# Editing a minibinder against a Burkholderiales PEP-utilising enzyme C-terminal domain-containing protein

Target sequence: MQSPICMTRFIQQFSIYFSILLINRFDFLSIGTNDLIQYTLAIDRADHAVAHLYDPFHPAILNLLFNIIDQAKRANIPVAVCGEMAGDPSMTKLLLGLGLTDFSMHFSQLLLVKREILKADVGQLRTRIPAVLQAIEPEEQAQALEKLLA

Starting binder sequence: QDLPYGFLTVKKTGDIYELTATIKKKEDLDEDDIIEDEDLDEEDKKEKKKIKEFLKSDDKNGTLTFTDRVKQ

Predicted structure:
């Protein structure tokens, strides 16, 4: 009657408190998107048979990033993204729409990503992102992404 | 903490977006890692020149910061 529910709630609360304690020991929490994408989609970029399945726009990736960023902001926990995605200027508007405010990258990409941020209408991106995240069919998502990135 | 050499932070205060870009110089930075001019406008080329001057300076552990403010 009560044991499984009590265990689940204790584990969740401990995990939340533990994450808050860890974050307070760092200047920021960084999300490594290269590994996140590979593990979430169960692919290996070095394997020619599946490398073409590496898709940063996959709905699972976008929703996961949104939820992590949203939860971190609600908990007042700093969060950054690093890896190829954060340094890719073609991905900058998407990350801004997902709510990201901190980008870590190799300095060679800094001015390109900076230019994209200065050109972006963050409010508009935030307004358009729900259509991307809520899309059910691939064609619907592609149309929402096209409108987001226009 | 070990930075990946470049960091961008966006902060919104009202209708003002403040963009802070930071480069932290490490002992063995390679100037050849700086981006090419091909797709940079004239303002970006000025910032690239500042980055090159920063990398050439004798301050081996300095920090270079750019701040831009944009009304949205």
């Amino acid at each position: 009657m009560q044991s499984p529910i009590c265990m689940t709630r204790f584990i969740q609360q401990f995990s939340i408190y533990f994450s808050i304690l860890l974050i307070n020991r760092f200047d920021f929490l960084s999300i490594g998107t290269n590994d996140l994408i590979q593990y979430t989609l169960a692919i290996d970029r070095a394997d020619h048979a599946v490398a073409h399945l590496y898709d940063p726009f996959h709905p699972a990736i976008l929703n996961l990033l949104f939820n992590i960023i949203d939860q971190a902001k609600r908990a007042n926990i700093p969060v950054a993204v690093c890896g190829e995605m954060a340094g890719d200027p073609s991905m900058t508007k998407l990350l801004l729409g997902l709510g990201l405010t901190d980008f870590s990258m190799h300095f060679s990409q800094l001015l390109l990503v900076k230019r994209e941020i200065l050109k972006a209408d963050v409010g508009q991106l935030r307004t358009r992102i729900p259509a991307v995240l809520q899309a059910i069919e691939p064609e619907e998502q592609a149309q929402a992404l096209e409108k987001l990135l226009a | 903490q070990d930075l990946p050499y470049g960091f961008l932070t966006v902060k919104k205060t009202g209708d003002i977006y403040e963009l802070t870009a930071t480069i932290k110089k490490k002992e063995d930075l390679d100037e050849d890692d700086i981006i090419e001019d091909e797709d940079l406008d004239e303002e970006d080329k000025k910032e690239k020149k500042k980055i090159k001057e920063f990398l050439k300076s004798d301050d081996k552990n300095g920090t270079l910061t750019f701040t831009d403010r944009v009304k949205q």

All structures and effects on binding described here came from computational prediction, not laboratory measurement.

## Proline 4 to isoleucine and leucine 55 to tyrosine

The starting binder served as the first template. Its loop residue Pro4 rested against the target's Ser104 and Met105, and its helix residue Leu55 against the target's Phe107. Relative to the template, the edited candidate was predicted to bind far worse and was set aside.

Ile4 touched Cys82 and Ser104, while Tyr55 found no stable partner. Binder Ile23 also left Phe107, although Ile34 reached it. Disturbed packing around that ring may have been costly, as may losing proline's rigidity.

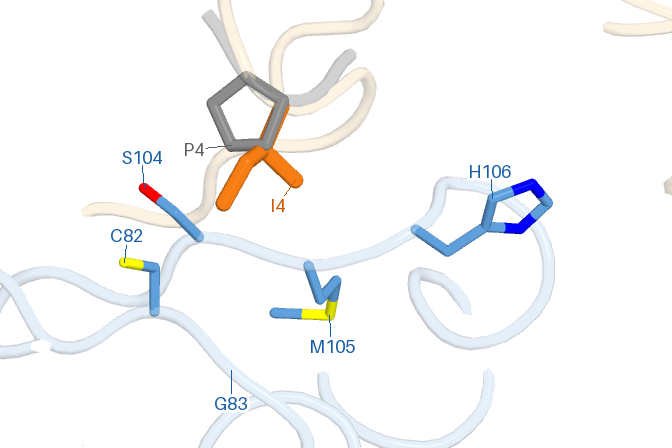
Proline 4 to isoleucine near target Cys82, Ser104 and Met105, with the old side chain gray, the new one orange and target residues blue. The close-ups each come from a single predicted structure, whose polar contacts are dashed; the text goes by what most predictions agree on, which may be fewer bonds.

## Leucine 3 to isoleucine and phenylalanine 7 to leucine

Binder Leu3 had no lasting target contact, while Phe7, in the first strand, lay across the target's Ala80, Asp102, Phe103 and Ser104. Predicted affinity after these edits stood below that of the template, and neither was kept.

Ile3 only grazed Ser104, and Leu7 retained just Asp102 and Ser104. A flat ring probably covered this surface better than a smaller, branched side chain.

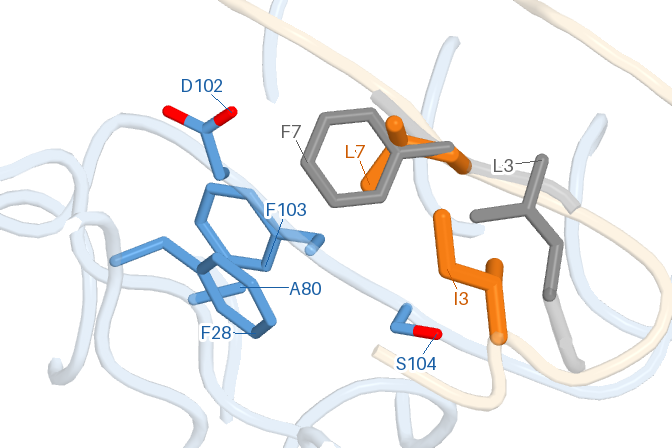
Phenylalanine 7 to leucine and leucine 3 to isoleucine, with target Ala80, Asp102, Phe103 and Ser104.

## Leucine 19 to alanine and alanine 21 to glycine

In the binder's second strand, Leu19 met the target's Lys114, Ile117 and Leu118, and Ala21 met Leu110 and Lys114. With both shortened, predicted binding held roughly steady, and the template was unchanged.

Ala19 reached only Leu118, and Gly21 lost contact. New interactions may have compensated: binder Asp44 formed a salt bridge with Lys114, Asp68 packed against that lysine, and Val70 met Leu118.

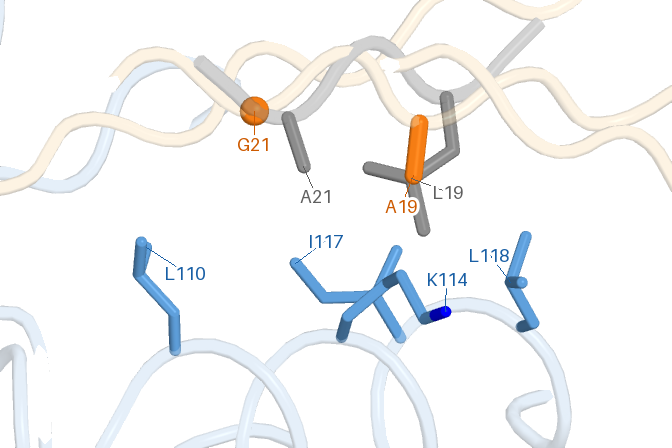
Leucine 19 to alanine and alanine 21 to glycine, with target Leu110, Lys114, Ile117 and Leu118.

## Glutamine 1 to lysine and glutamate 47 to valine

Binder Gln1 had no regular partner. Glu47, in the helix, touched the target's Leu111 and formed a salt bridge with Lys114. This candidate underperformed the template in the prediction and was dropped.

Lys1 stayed free, and Val47 kept Leu111 but could not pair with a charge. Losing that salt bridge was a plausible cause, even though binder Asp44 gained one to Lys114.

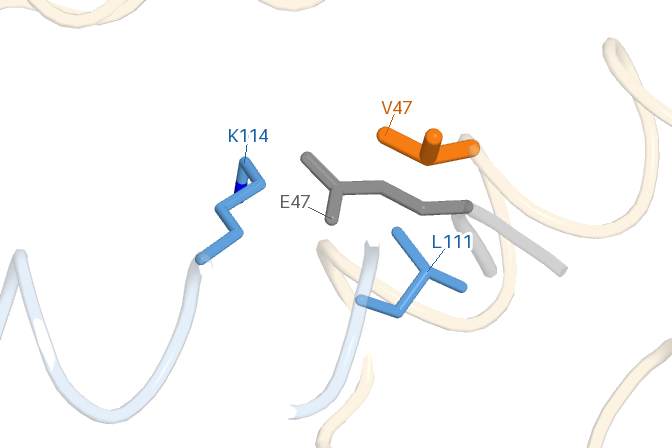
Glutamate 47 to valine, with target Leu111 and Lys114.

## Tyrosine 5 to valine and leucine 8 to isoleucine

Binder Tyr5 leaned on the target's Phe107. Leu8 made a backbone hydrogen bond with the target's Phe103 and sat among Met105, Leu110, Val113, Lys114 and Ile117. Relative to the template, the candidate was expected to bind about the same, so it was not adopted.

Ile8 preserved all of leucine's contacts, as suited a similarly sized hydrophobic residue. Val5 merely brushed Ser104 and Met105, suggesting that the tyrosine ring was dispensable.

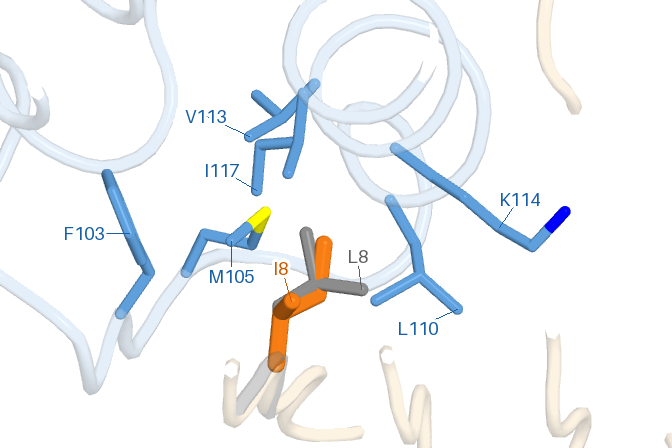
Leucine 8 to isoleucine, with target Phe103, Met105, Leu110, Val113, Lys114 and Ile117.

## Leucine 19 to methionine and aspartate 39 to asparagine

Binder Leu19 contacted the target's Lys114, Ile117 and Leu118, while Asp39, in a loop, had no stable contact. Computed affinity after these edits fell below the template's, and both were discarded.

Met19 kept the same partners, and Asn39 grazed the target's Arg115, so the local contacts explained little. The cost may have arisen in the binder's first strand, where Thr9 lost its hydrogen bond to Asp102 and Val10 its packing against Thr101.

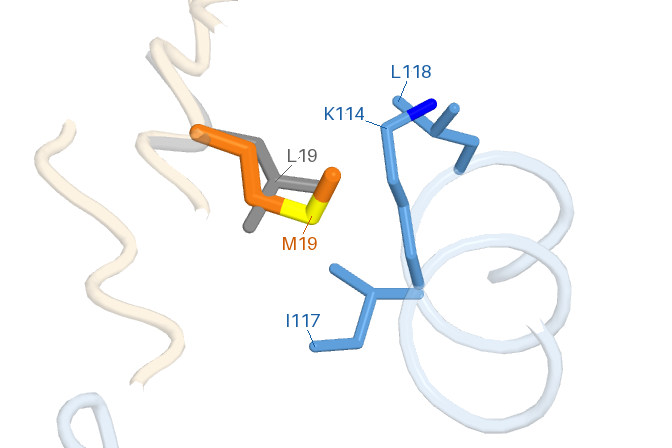
Leucine 19 to methionine, with target Lys114, Ile117 and Leu118.

## Leucine 40 to glutamate and valine 70 to arginine

The binder's loop residue Leu40 lightly touched the target's Leu112, and Val70, in the third strand, lightly touched Leu118. With these edits, predicted binding weakened, and the template stayed.

Glu40 skimmed the target's Arg115, while Arg70 packed against Leu118 and hydrogen-bonded to its backbone. However, binder Gln72 lost its bond to the Val122 backbone, and Tyr5 left Phe107. The new contacts apparently did not repay the disruption.

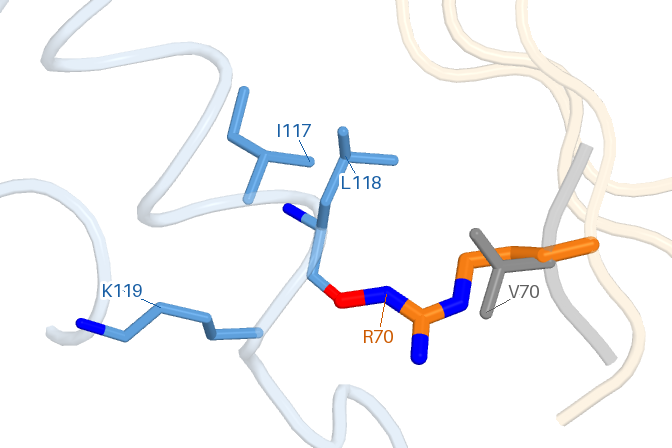
Valine 70 to arginine, with target Ile117, Leu118 and Lys119.

## Aspartate 30 to methionine and leucine 40 to glutamate

Both binder loop residues were marginal, Asp30 just reaching the target's Phe107 and Leu40 its Leu112. The candidate roughly matched the template in predicted binding and was not taken forward.

Met30 remained marginal, Glu40 again skimmed Arg115, and binder Ile34 gained contact with Phe107. Since glutamate 40 was tolerated here, arginine 70 became the likelier source of the previous decline.

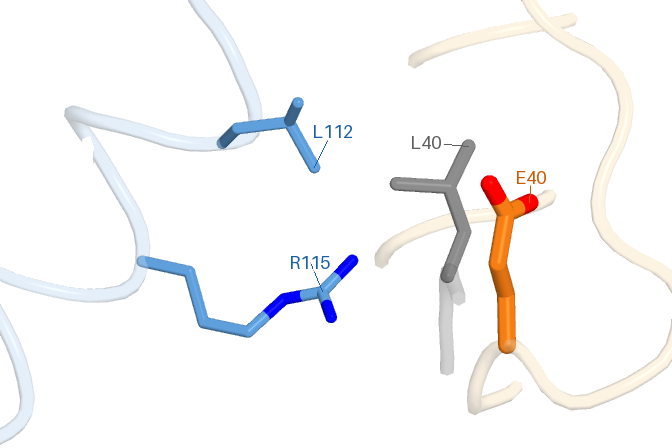
Leucine 40 to glutamate, with target Leu112 and Arg115.

## Leucine 8 to phenylalanine and isoleucine 35 to methionine

Binder Leu8 occupied the hydrophobic site between the target's strand and helix, while Ile35, in a loop, touched the target's Ser108 and Leu111. Relative to the template, this candidate was predicted to bind far worse, and it was rejected.

The complex could not be modelled reliably, leaving no contacts to interpret. A site that accepted leucine and isoleucine may have been too tight for a ring, though methionine 35 could also have contributed.

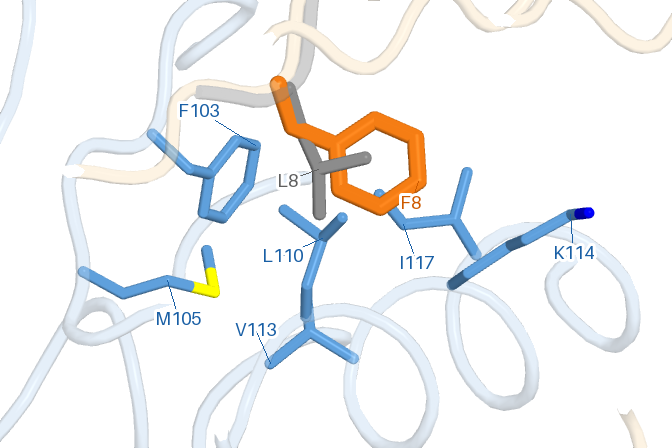
Leucine 8 to phenylalanine, with target Phe103, Met105, Leu110, Val113, Lys114 and Ile117.

## Alanine 21 to glycine and isoleucine 34 to leucine

Binder Ala21 rested on the target's Leu110 and Lys114, and the loop residue Ile34 grazed Phe107. Predicted affinity after these edits stood below the template's, so neither was retained.

Leu34 settled against Phe107, but binder Tyr5 left it, Gln72 lost its bond to Val122, and Gly21 made no lasting contact. Glycine can loosen a strand, but it had been tolerated alongside alanine 19, so any cost probably depended on context.

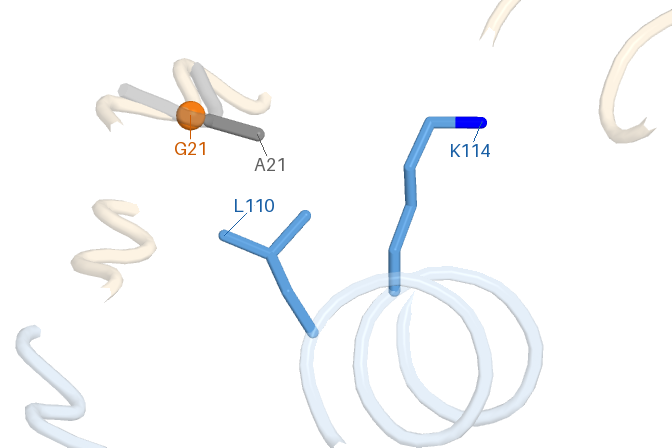
Alanine 21 to glycine, with target Leu110 and Lys114.

## Glutamine 1 to asparagine and glutamate 47 to aspartate

Binder Gln1 was unengaged, while Glu47 touched the target's Leu111 and paired with Lys114. With these edits, predicted binding stayed about level, and the template remained.

Asn1 was likewise free, and Asp47 kept both interactions. Set beside the valine candidate, this suggested that negative charge mattered more than length at position 47.

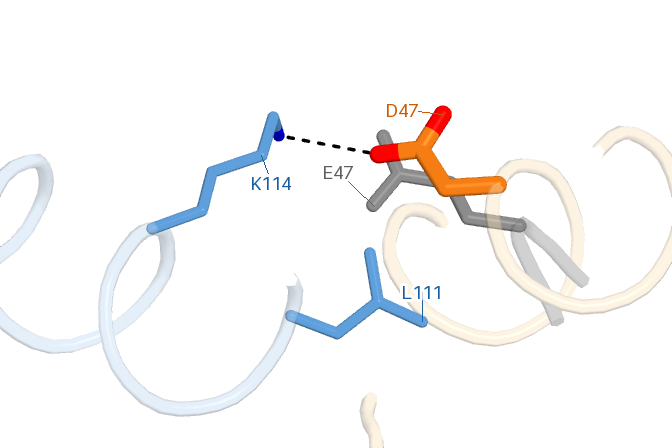
Glutamate 47 to aspartate, with target Leu111 and Lys114.

## Tyrosine 5 to asparagine and lysine 26 to glutamine

Binder Tyr5 packed against the target's Phe107, and the loop residue Lys26 had no regular target contact. This candidate outperformed the template in the prediction and replaced it, carrying both edits forward.

Asn5 made a backbone-to-backbone hydrogen bond with Met105, bonded to the Phe107 backbone, and touched His106 and Phe107. The small polar residue seemed to extend the strand pairing, which valine had not done. Gln26 stayed unengaged, making position 5 the likelier contributor, though it was not tested alone.

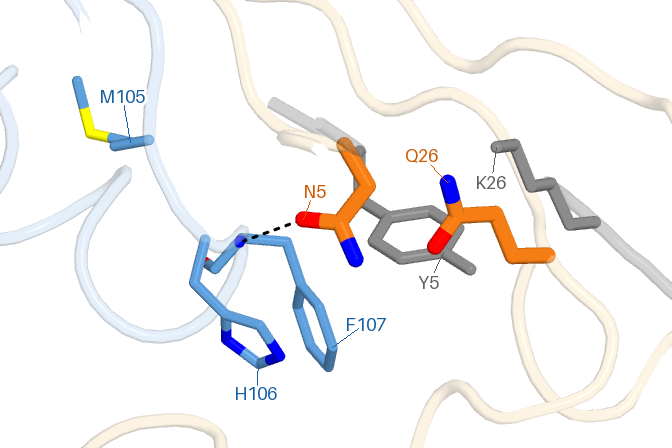
Tyrosine 5 to asparagine and lysine 26 to glutamine, with target Met105, His106 and Phe107.

## Aspartate 30 to threonine and isoleucine 35 to valine

In the new template, binder Asp30 grazed the target's Phe107, and Ile35 lay against Leu112. Relative to this template, the candidate was expected to bind about equally well and was not kept.

Thr30 and Val35 reproduced those contacts. Position 30 again seemed permissive, and a smaller hydrophobic residue apparently sufficed at 35.

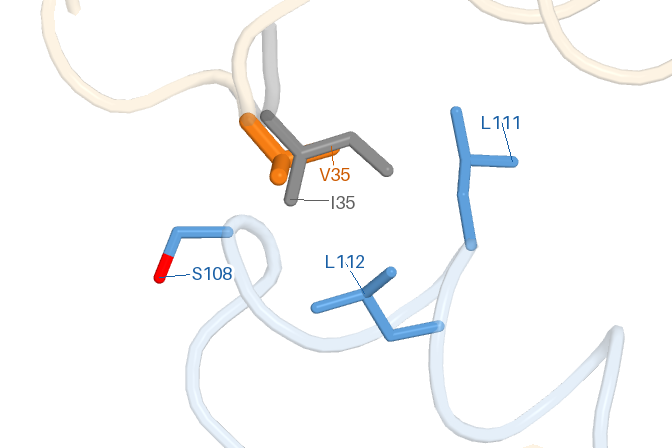
Isoleucine 35 to valine, with target Ser108, Leu111 and Leu112.

## Phenylalanine 7 to leucine and valine 10 to glutamate

Binder Phe7 now touched only the target's Ser104. Val10 made a backbone hydrogen bond with Thr101 and packed against Thr101 and Ile117. Expected affinity after these edits stood below the template's, and both were dropped.

Leu7 kept Ser104, but Glu10 lost Ile117, and binder Asn5 lost its backbone bond to Met105. A charge probably suited the hydrophobic surroundings of position 10 poorly, although leucine 7 had also appeared in an earlier unfavorable candidate.

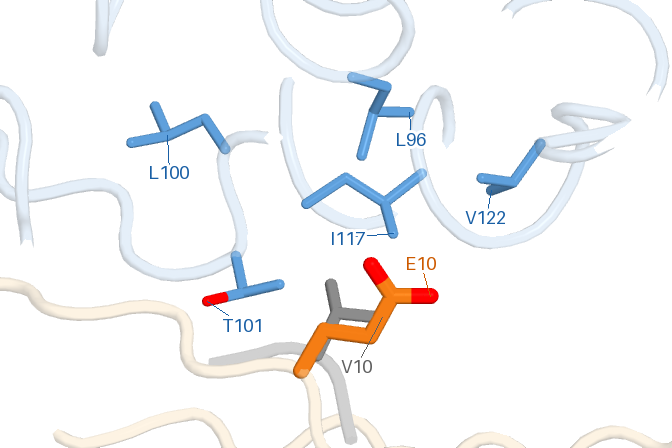
Valine 10 to glutamate, with target Leu96, Leu100, Thr101, Ile117 and Val122.

## Tyrosine 17 to leucine and aspartate 44 to tyrosine

Tyr17, in the binder's second strand, rested on the target's Val122, while Asp44, in the helix, only brushed Leu111 and Arg115. With these edits, predicted binding improved, and both entered the template.

Leu17 lightly touched Ile117, Leu118 and Val122. Tyr44 packed against Leu111 and Arg115, and binder Asp41 gained a salt bridge to Arg115. An aromatic ring can lie along both leucine and arginine, which might explain the gain, though the edits were not separated.

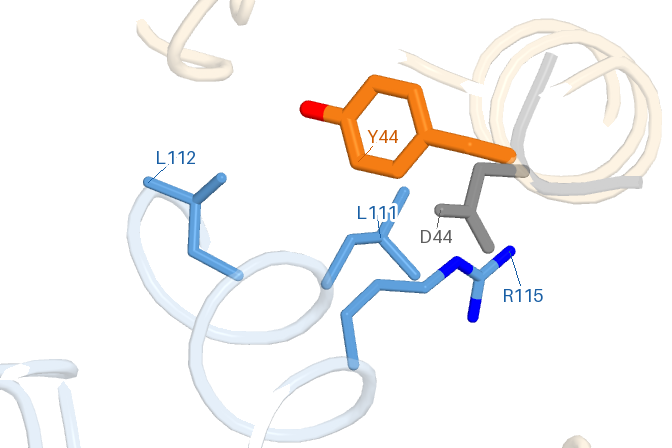
Aspartate 44 to tyrosine, with target Leu111, Leu112 and Arg115.

## Isoleucine 34 to leucine and isoleucine 35 to proline

In the binder's loop, Ile34 now packed against the target's Phe107 and Ile35 against Leu112. The candidate was predicted to outperform the template, and both edits were carried forward.

Leu34 and Pro35 kept those partners. The backbone of binder Asp39 bonded to Arg115 as Asp41's salt bridge disappeared, and Tyr44 traded Leu111 for Lys114. Proline may have steadied the loop in a favorable shape. Leucine 34 had brought no gain alongside glycine 21, so it could not be credited alone.

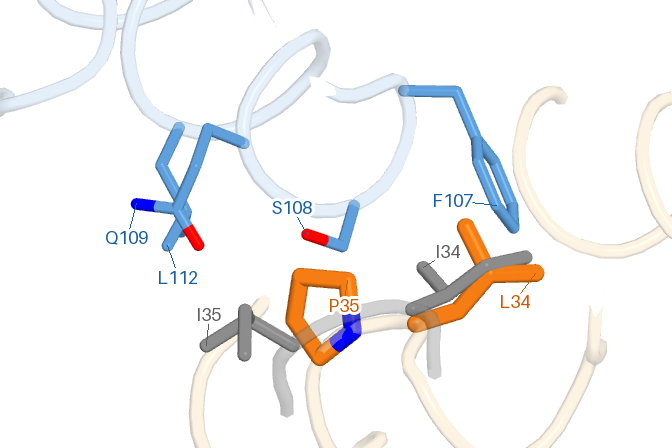
Isoleucine 35 to proline and isoleucine 34 to leucine, with target Phe107, Ser108, Gln109 and Leu112.

## Leucine 29 to phenylalanine and isoleucine 51 to leucine

The binder's loop residue Leu29 contacted the target's Phe107, and its helix residue Ile51 contacted Phe107 and Leu111. Relative to the template, this candidate was predicted to bind worse, so it was set aside.

Phe29 kept Phe107, but Leu51 only grazed its partners, and binder Ile23 lost Phe107. Extra bulk or altered branching may have upset a closely fitted hydrophobic cluster.

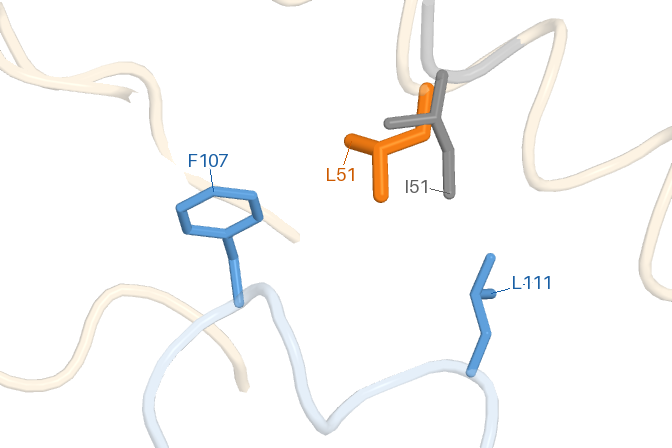
Isoleucine 51 to leucine, with target Phe107 and Leu111.

## Valine 10 to glutamine and aspartate 68 to glutamine

Binder Val10 packed against the target's Thr101 and Ile117. Asp68, in the third strand, formed a salt bridge with Lys114 and touched Leu118. Predicted affinity after these edits stood below the template's, and neither was kept.

Gln10 retained the backbone bond and Ile117 but lost its Thr101 packing, while binder Leu8 left Ile117. Gln68 offered Lys114 only a hydrogen bond. Both the longer polar residue at 10 and the lost charge at 68 were plausible costs.

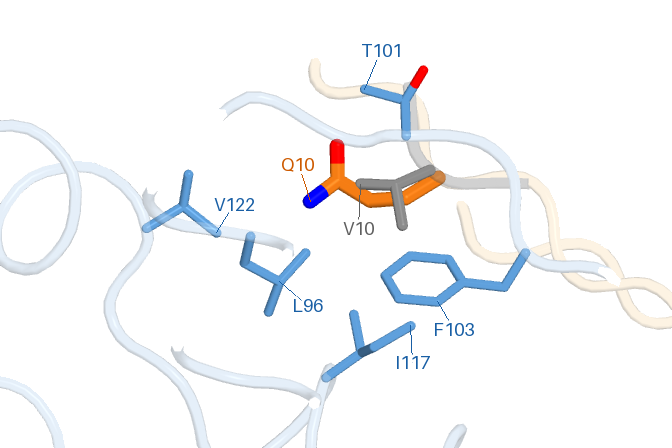
Valine 10 to glutamine, with target Leu96, Thr101, Phe103, Ile117 and Val122.

## The final design and what the target wanted

The best design combined tyrosine 5 to asparagine, tyrosine 17 to leucine, lysine 26 to glutamine, isoleucine 34 to leucine, isoleucine 35 to proline and aspartate 44 to tyrosine. Its interface was modelled confidently, and it was predicted to bind far better than the starting binder.

Final binder sequence: QDLPNGFLTVKKTGDILELTATIKKQEDLDEDDLPEDEDLDEEYKKEKKKIKEFLKSDDKNGTLTFTDRVKQ

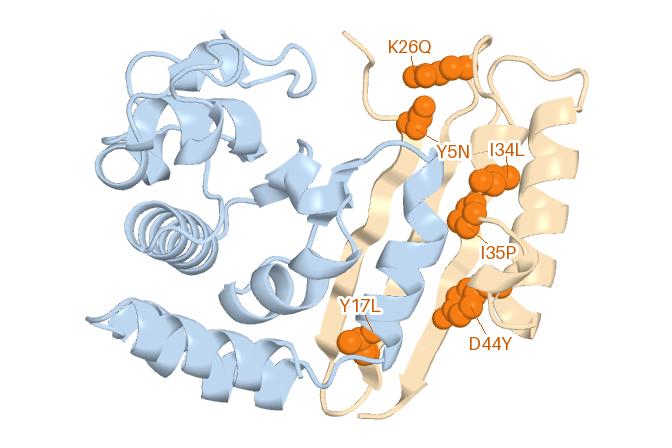
The final complex, with the target pale blue, the binder pale orange and side chains that differ from the start as orange spheres.

The predictions favored a binder strand paired with the target's Thr101 to Met105, with asparagine at binder position 5, phenylalanine at 7, leucine or isoleucine at 8 and valine at 10. They favored aliphatic residues at binder positions 23, 29, 34, 51 and 55 around the target's Phe107, and proline at 35 beside Leu112. Along the target's helix, they favored acidic binder residues at 47 and 68 for Lys114, and tyrosine at 44 against Arg115.

The predictions argued against aromatic bulk at binder positions 8, 29 and 55, long polar side chains at 10, arginine at 70, and removing the charges facing Lys114. Because every edit came in a pair, these single-position preferences remained inferences.